# Mutating a minibinder against dynein assembly factor 5

The target is dynein assembly factor 5, axonemal-like, from Paramuricea clavata, possibly a single domain of it: MAADLSCSEKETLSNILQGIQRDINCLSEDNKSTRKRAIEKISKELIKKKPPLNSGVLQECLESIIKPVLKIFSDPSEKCRELSIQIVLDASSYVQDMSAFLPYIIPTCVQRLGQQEIIETCEELRLLLLELLIALVEVCREKMVMYIDDLVKILQKTIADPFHHVKKVRC

The starting design is an 82-residue minibinder: EKKKELKRWGKKSKEDDEEELKRLRRLVKRIKDLHDELEEVVKEFKREKGYSSYEKDYFRLRILETGRLLEEFDRDEKKLLD

The site is mostly helical. Target Leu127, Leu130, Leu133, Ile134, Val145, Ile148, Leu151, Val152, Leu155 and Ile159 form a hydrophobic face, extended by loop residues Pro162 and Phe163. Its charged residues include Glu123, Glu124, Glu131, Glu138, Arg141 and Asp149. The binder lays two helices across this surface.

Every structure and every effect on binding here comes from computation, not experiment. Each variant is built on, and compared with, the best design so far, called the parent sequence.

## 1. Arg26Lys/Ile31Asn/Arg62Gln/Leu80Tyr

Variant Arg26Lys/Ile31Asn/Arg62Gln/Leu80Tyr on the binder; predicted affinity decreases relative to the parent sequence. Replacing the arginines removes salt bridges to target Glu124 and Asp149. Asn31, on helix 1, hydrogen-bonds to target Thr158 but puts a polar amide against Leu155 and Ile159, while Tyr80 loses target Val169. Any of these could contribute, and the parent stays.

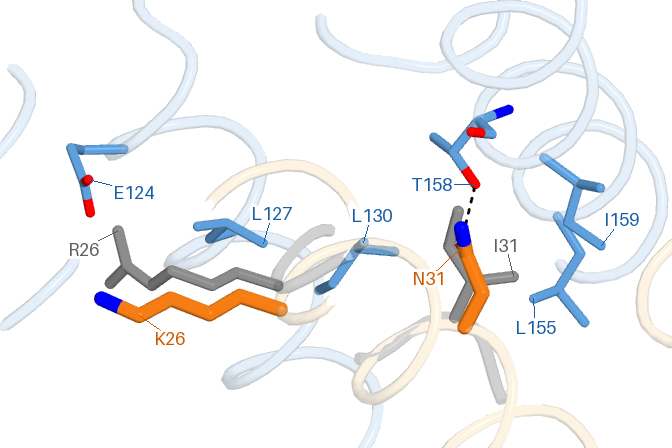
Ile31Asn and Arg26Lys near target Glu124, Leu127, Thr158 and Ile159, with old side chains gray, new ones orange and target residues blue. Each close-up shows one of several predicted models, with close polar atoms joined by dashes; the text follows the consensus of the predictions, so the two can differ.

## 2. Leu34Tyr/Glu40His/Ile63Pro/Glu72Leu

After Leu34Tyr/Glu40His/Ile63Pro/Glu72Leu, the predicted affinity for the target is far lower, and no reliable binding mode emerges. In the parent, binder Leu34 nestles among target Leu133, Ile134 and Leu155, where tyrosine may be too large and polar. Proline probably disrupts helix 2 where Ile63 meets target Ile148. The causes cannot be separated, and the variant is dropped.

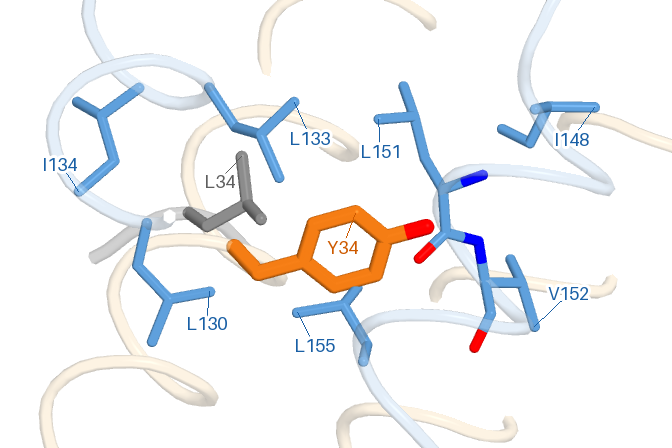
Leu34Tyr overlaid on the parent pose, near target Leu133, Ile134 and Leu155.

## 3. Arg62Asn

Carrying Arg62Asn, the modelled complex appears less stable than that of the parent sequence. Asn62 still touches target Val152 from helix 2, but the short, neutral side chain cannot replace arginine's salt bridge to Asp149. Binder Tyr58 also loses its packing against that aspartate. This lone mutation suggests that the charge pair matters, and Arg62 is kept.

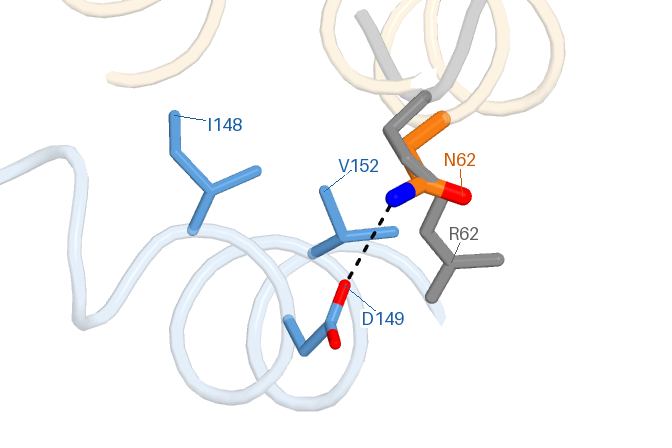
Arg62Asn beside target Ile148, Asp149 and Val152.

## 4. Glu37Arg/Phe45Tyr/Glu72Asn

Variant Glu37Arg/Phe45Tyr/Glu72Asn on the binder; predicted affinity roughly matches the parent sequence. Binder Glu37 pairs with target Arg141 but sits close to the like-charged Glu138. Arg37 pairs with Glu138 instead, plausibly an even trade. Tyr45 keeps target Val145 but loses Glu142, and Asn72 lets go of Phe163. The parent is retained.

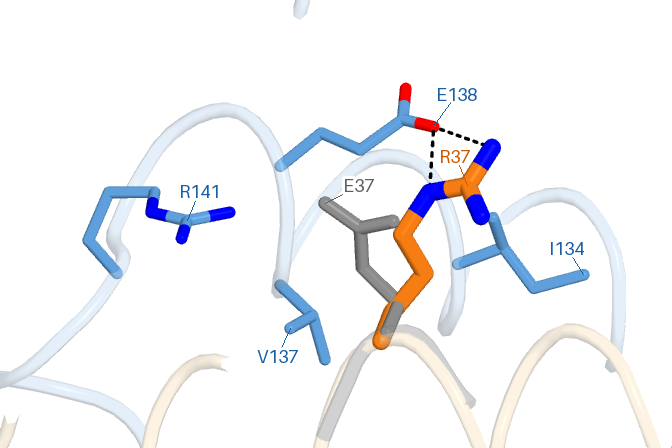
Glu37Arg near target Val137, Glu138 and Arg141.

## 5. Arg30Leu

After Arg30Leu, the predicted affinity for the target is about the same. Leucine keeps the helix 1 contacts with target Leu127 and Leu130 and adds Glu131 and Ile134. Binder Arg23 and Arg26 gain salt bridges to target Glu124 and Glu131, respectively. However, binder Leu24 and Val28 lose packing around target Ile159, Pro162 and His165, which may cancel the gains. The mutation is not adopted.

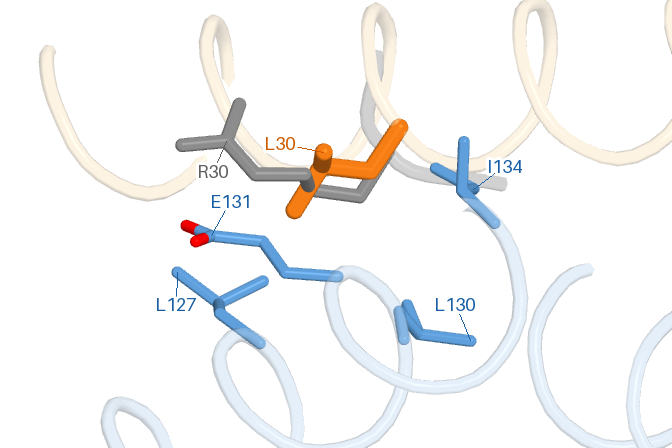
Arg30Leu among target Leu127, Leu130, Glu131 and Ile134.

## 6. Arg30Glu/His35Ile/Val41Trp/Thr66Trp

Carrying Arg30Glu/His35Ile/Val41Trp/Thr66Trp, the modelled complex appears far less stable, with no dependable placement of the binder. In the parent, binder Thr66 lies against target Val152 and Leu155, and Val41 against Arg141, so tryptophans could crowd both spots. Glu30 would also bring negative charge near target Glu131. These remain inferences about a combined change, which is discarded.

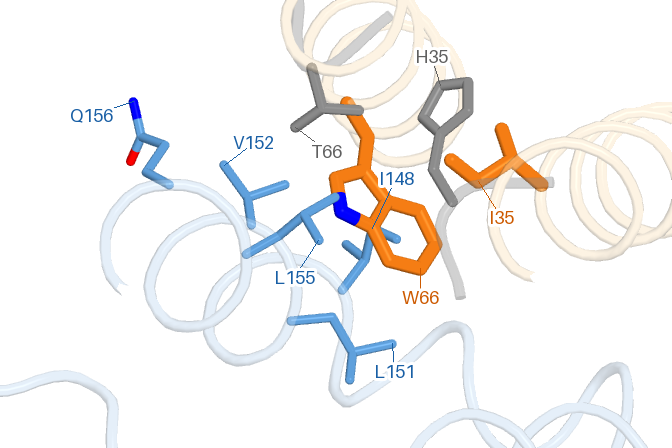
Thr66Trp and His35Ile near target Leu151, Val152, Leu155 and Gln156.

## 7. Glu40Gln/Gly50Lys/Phe73Leu

Variant Glu40Gln/Gly50Lys/Phe73Leu on the binder; predicted affinity increases relative to the parent sequence. Leu73, on helix 2, keeps target Ile159 and Pro162 but gives up Phe163 and Val166. Gln40 only grazes target Arg141, as glutamate did, and loop position 50 has no lasting contact before or after.

Elsewhere, binder Asp33, His35 and Leu69 gain packing on target Ile134, Leu155 and Ile159, respectively, while binder Glu20 and Val28 lose some. The smaller leucine may let the helices settle differently, though no mutation can be credited alone. This variant becomes the parent.

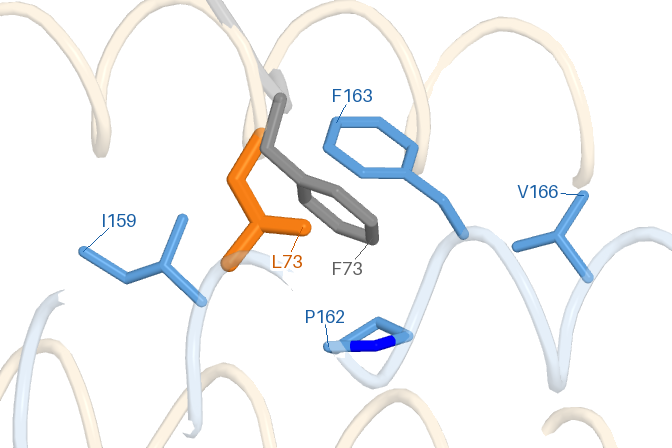
Phe73Leu beside target Ile159, Pro162, Phe163 and Val166.

## 8. Leu21Gln/Glu37Met/Arg62Gln

After Leu21Gln/Glu37Met/Arg62Gln, the predicted affinity for the target is lower. Gln21 loses leucine's contact with target Val169. Met37 avoids the like charge of target Glu138 but forfeits the salt bridge to Arg141. Gln62 loses target Asp149 and Ile148, and neighboring helix 2 packing loosens. The result agrees with Arg62Asn, although the other mutations may share the cost. The parent stands.

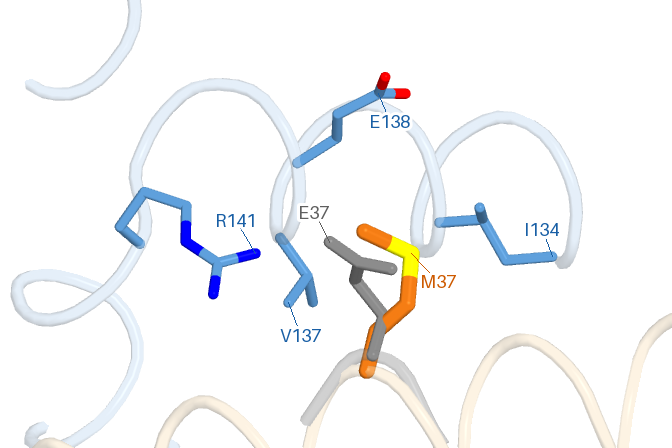
Glu37Met near target Val137, Glu138 and Arg141.

## 9. Arg30Lys/Asp33Glu/Phe59His

Carrying Arg30Lys/Asp33Glu/Phe59His, the modelled complex appears less stable than that of the parent sequence. All three positions keep their partners, but binder His35, Ile63 and Thr66 lose packing on target Leu155, Ile148 and Val152, respectively. One possible cause is that polar His59 suits target Val145 and Ile148 less well than phenylalanine does. None of the mutations is kept.

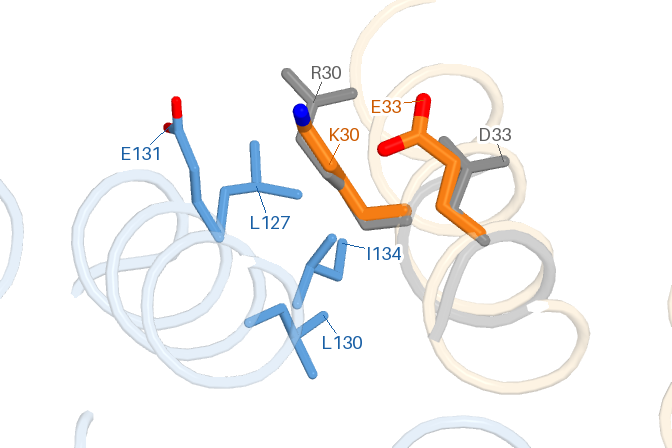
Arg30Lys and Asp33Glu near target Leu127, Leu130, Glu131 and Ile134.

## 10. Leu34Lys

Variant Leu34Lys on the binder; predicted affinity falls far below that of the parent sequence, and the binder has no well-defined position. Lysine would bury a charge among target Leu133, Ile134 and Leu155, giving up its water without an obvious partner. Since this one change is enough, Leu34 looks like a hydrophobic anchor, and it stays.

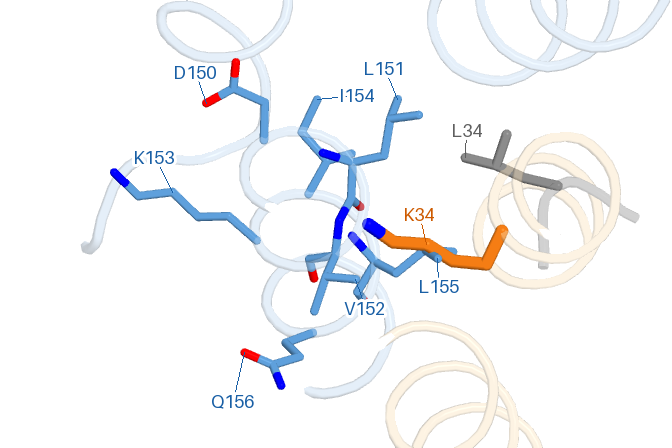
Leu34Lys overlaid on the parent pose, near target Leu151, Val152 and Leu155.

## 11. Phe59Leu

After Phe59Leu, the predicted affinity for the target is essentially unchanged. Leucine covers the same target residues, Val145 and Ile148, and binder Leu38 picks up Ile148 as binder Ile63 loses it. This helix 2 position seems to need no aromatic ring when the replacement is hydrophobic. The parent keeps Phe59.

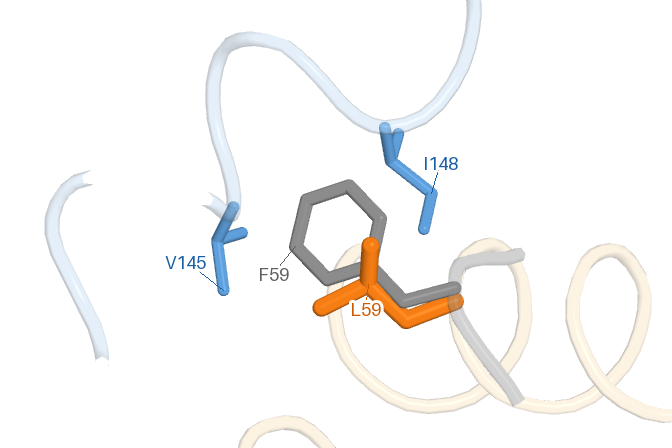
Phe59Leu against target Val145 and Ile148.

## 12. Phe45Leu

Carrying Phe45Leu, the modelled complex appears more stable than that of the parent sequence. Near the end of helix 1, leucine touches target Glu142 and Val145, just as phenylalanine did. The new contact comes from binder loop residue Tyr51, which now reaches Val145, perhaps because the smaller side chain leaves it room. Leu45 is carried forward.

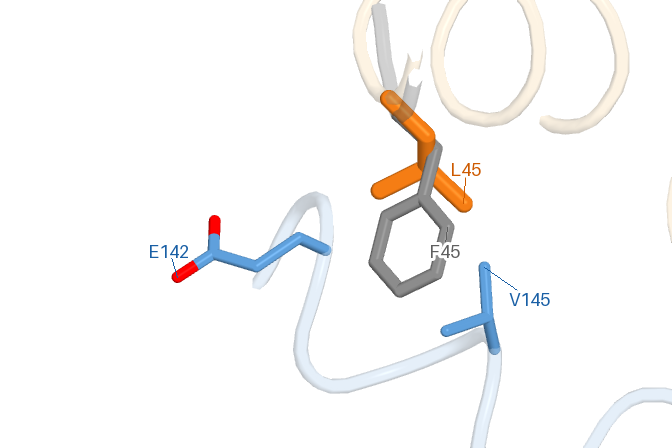
Phe45Leu beside target Glu142 and Val145.

## 13. Leu45Ile

Variant Leu45Ile on the binder; predicted affinity is level with the parent sequence. Isoleucine preserves the contacts with target Glu142 and Val145, suggesting that moderate size and hydrophobicity matter more here than branching. Leu45 remains.

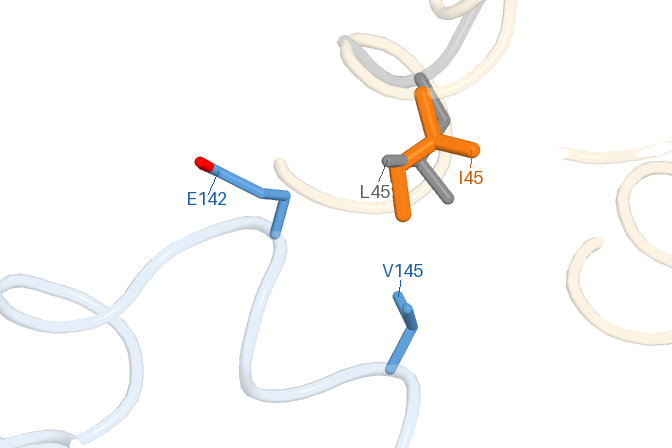
Leu45Ile beside target Glu142 and Val145.

## 14. Ile31Ala

After Ile31Ala, the predicted affinity for the target is about the same. Binder Ile31 rests on target Thr158 and Ile159, which alanine only brushes, while binder Glu20 regains target His165. The contacts do not clearly explain this tolerance. If Asn31 was costly in variant 1, polarity is a likelier reason than lost bulk. The parent is unchanged.

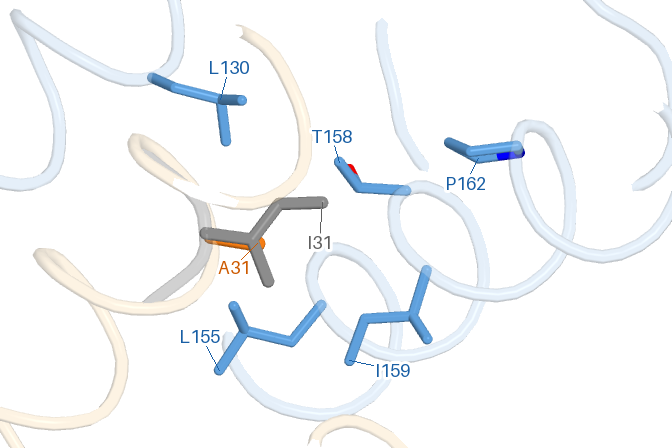
Ile31Ala near target Leu155, Thr158 and Ile159.

## 15. Lys4Tyr/Arg30Leu/Leu70Phe/Glu77Phe

Carrying Lys4Tyr/Arg30Leu/Leu70Phe/Glu77Phe, the modelled complex appears more stable than that of the parent sequence. Leu30 again extends its packing to target Glu131 and Ile134, and binder Arg26 again pairs with Glu131. Phe70 has only slight contact with target Ile159, less than leucine had, and neither Tyr4 nor Phe77 engages the target steadily. Binder Leu6 gains target Val166, while Leu45 loses Glu142.

Arg30Leu alone was neutral in an earlier parent, so the gain cannot be assigned to it. All four mutations are kept.

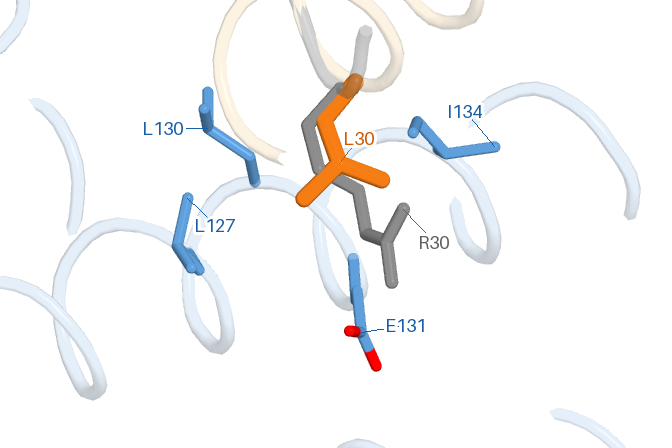
Arg30Leu among target Leu127, Leu130, Glu131 and Ile134.

## The final design and what the target wants

Variant 15 is the best overall, with a confidently modelled interface and a predicted affinity far above that of the starting design: EKKYELKRWGKKSKEDDEEELKRLRRLVKLIKDLHDELEQVVKELKREKKYSSYEKDYFRLRILETGRLFEELDRDFKKLLD

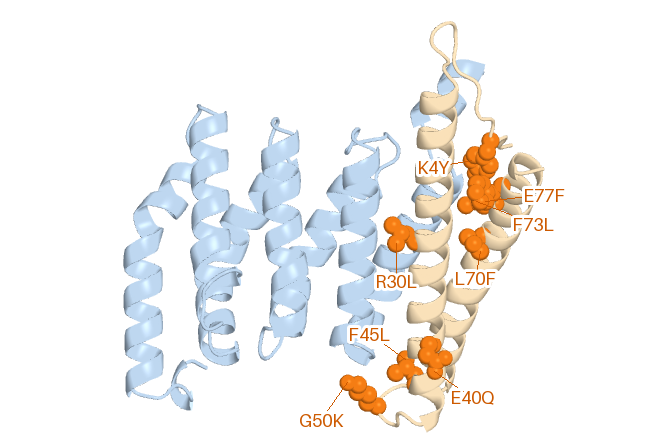
The final complex, with the target pale blue, the binder pale orange and side chains that differ from the start shown as orange spheres.

The predictions favor a hydrophobic core anchored by binder Leu34 against target Leu133, Ile134 and Leu155. They also favor Arg62, whose long, positive side chain reaches target Asp149. Binder Arg23, Arg26, Glu37 and Glu44 supply further salt bridges, though their individual worth is untested.

Around that core, the predictions favor medium-sized hydrophobic side chains: leucine or isoleucine at binder position 45 and phenylalanine or leucine at 59, both facing target Val145. Position 31 tolerates alanine as well as isoleucine. Leu30 and Leu73 fit the surfaces at target Leu130 and Ile159, respectively, but improve the prediction only in combination with other mutations.

The clearest things to avoid are a buried lysine at binder position 34 and loss of the positive charge at 62. Proline within helix 2, tryptophan at 41 or 66, and polar side chains at 31 or 59 are also suspect, on the weaker evidence of combined mutations.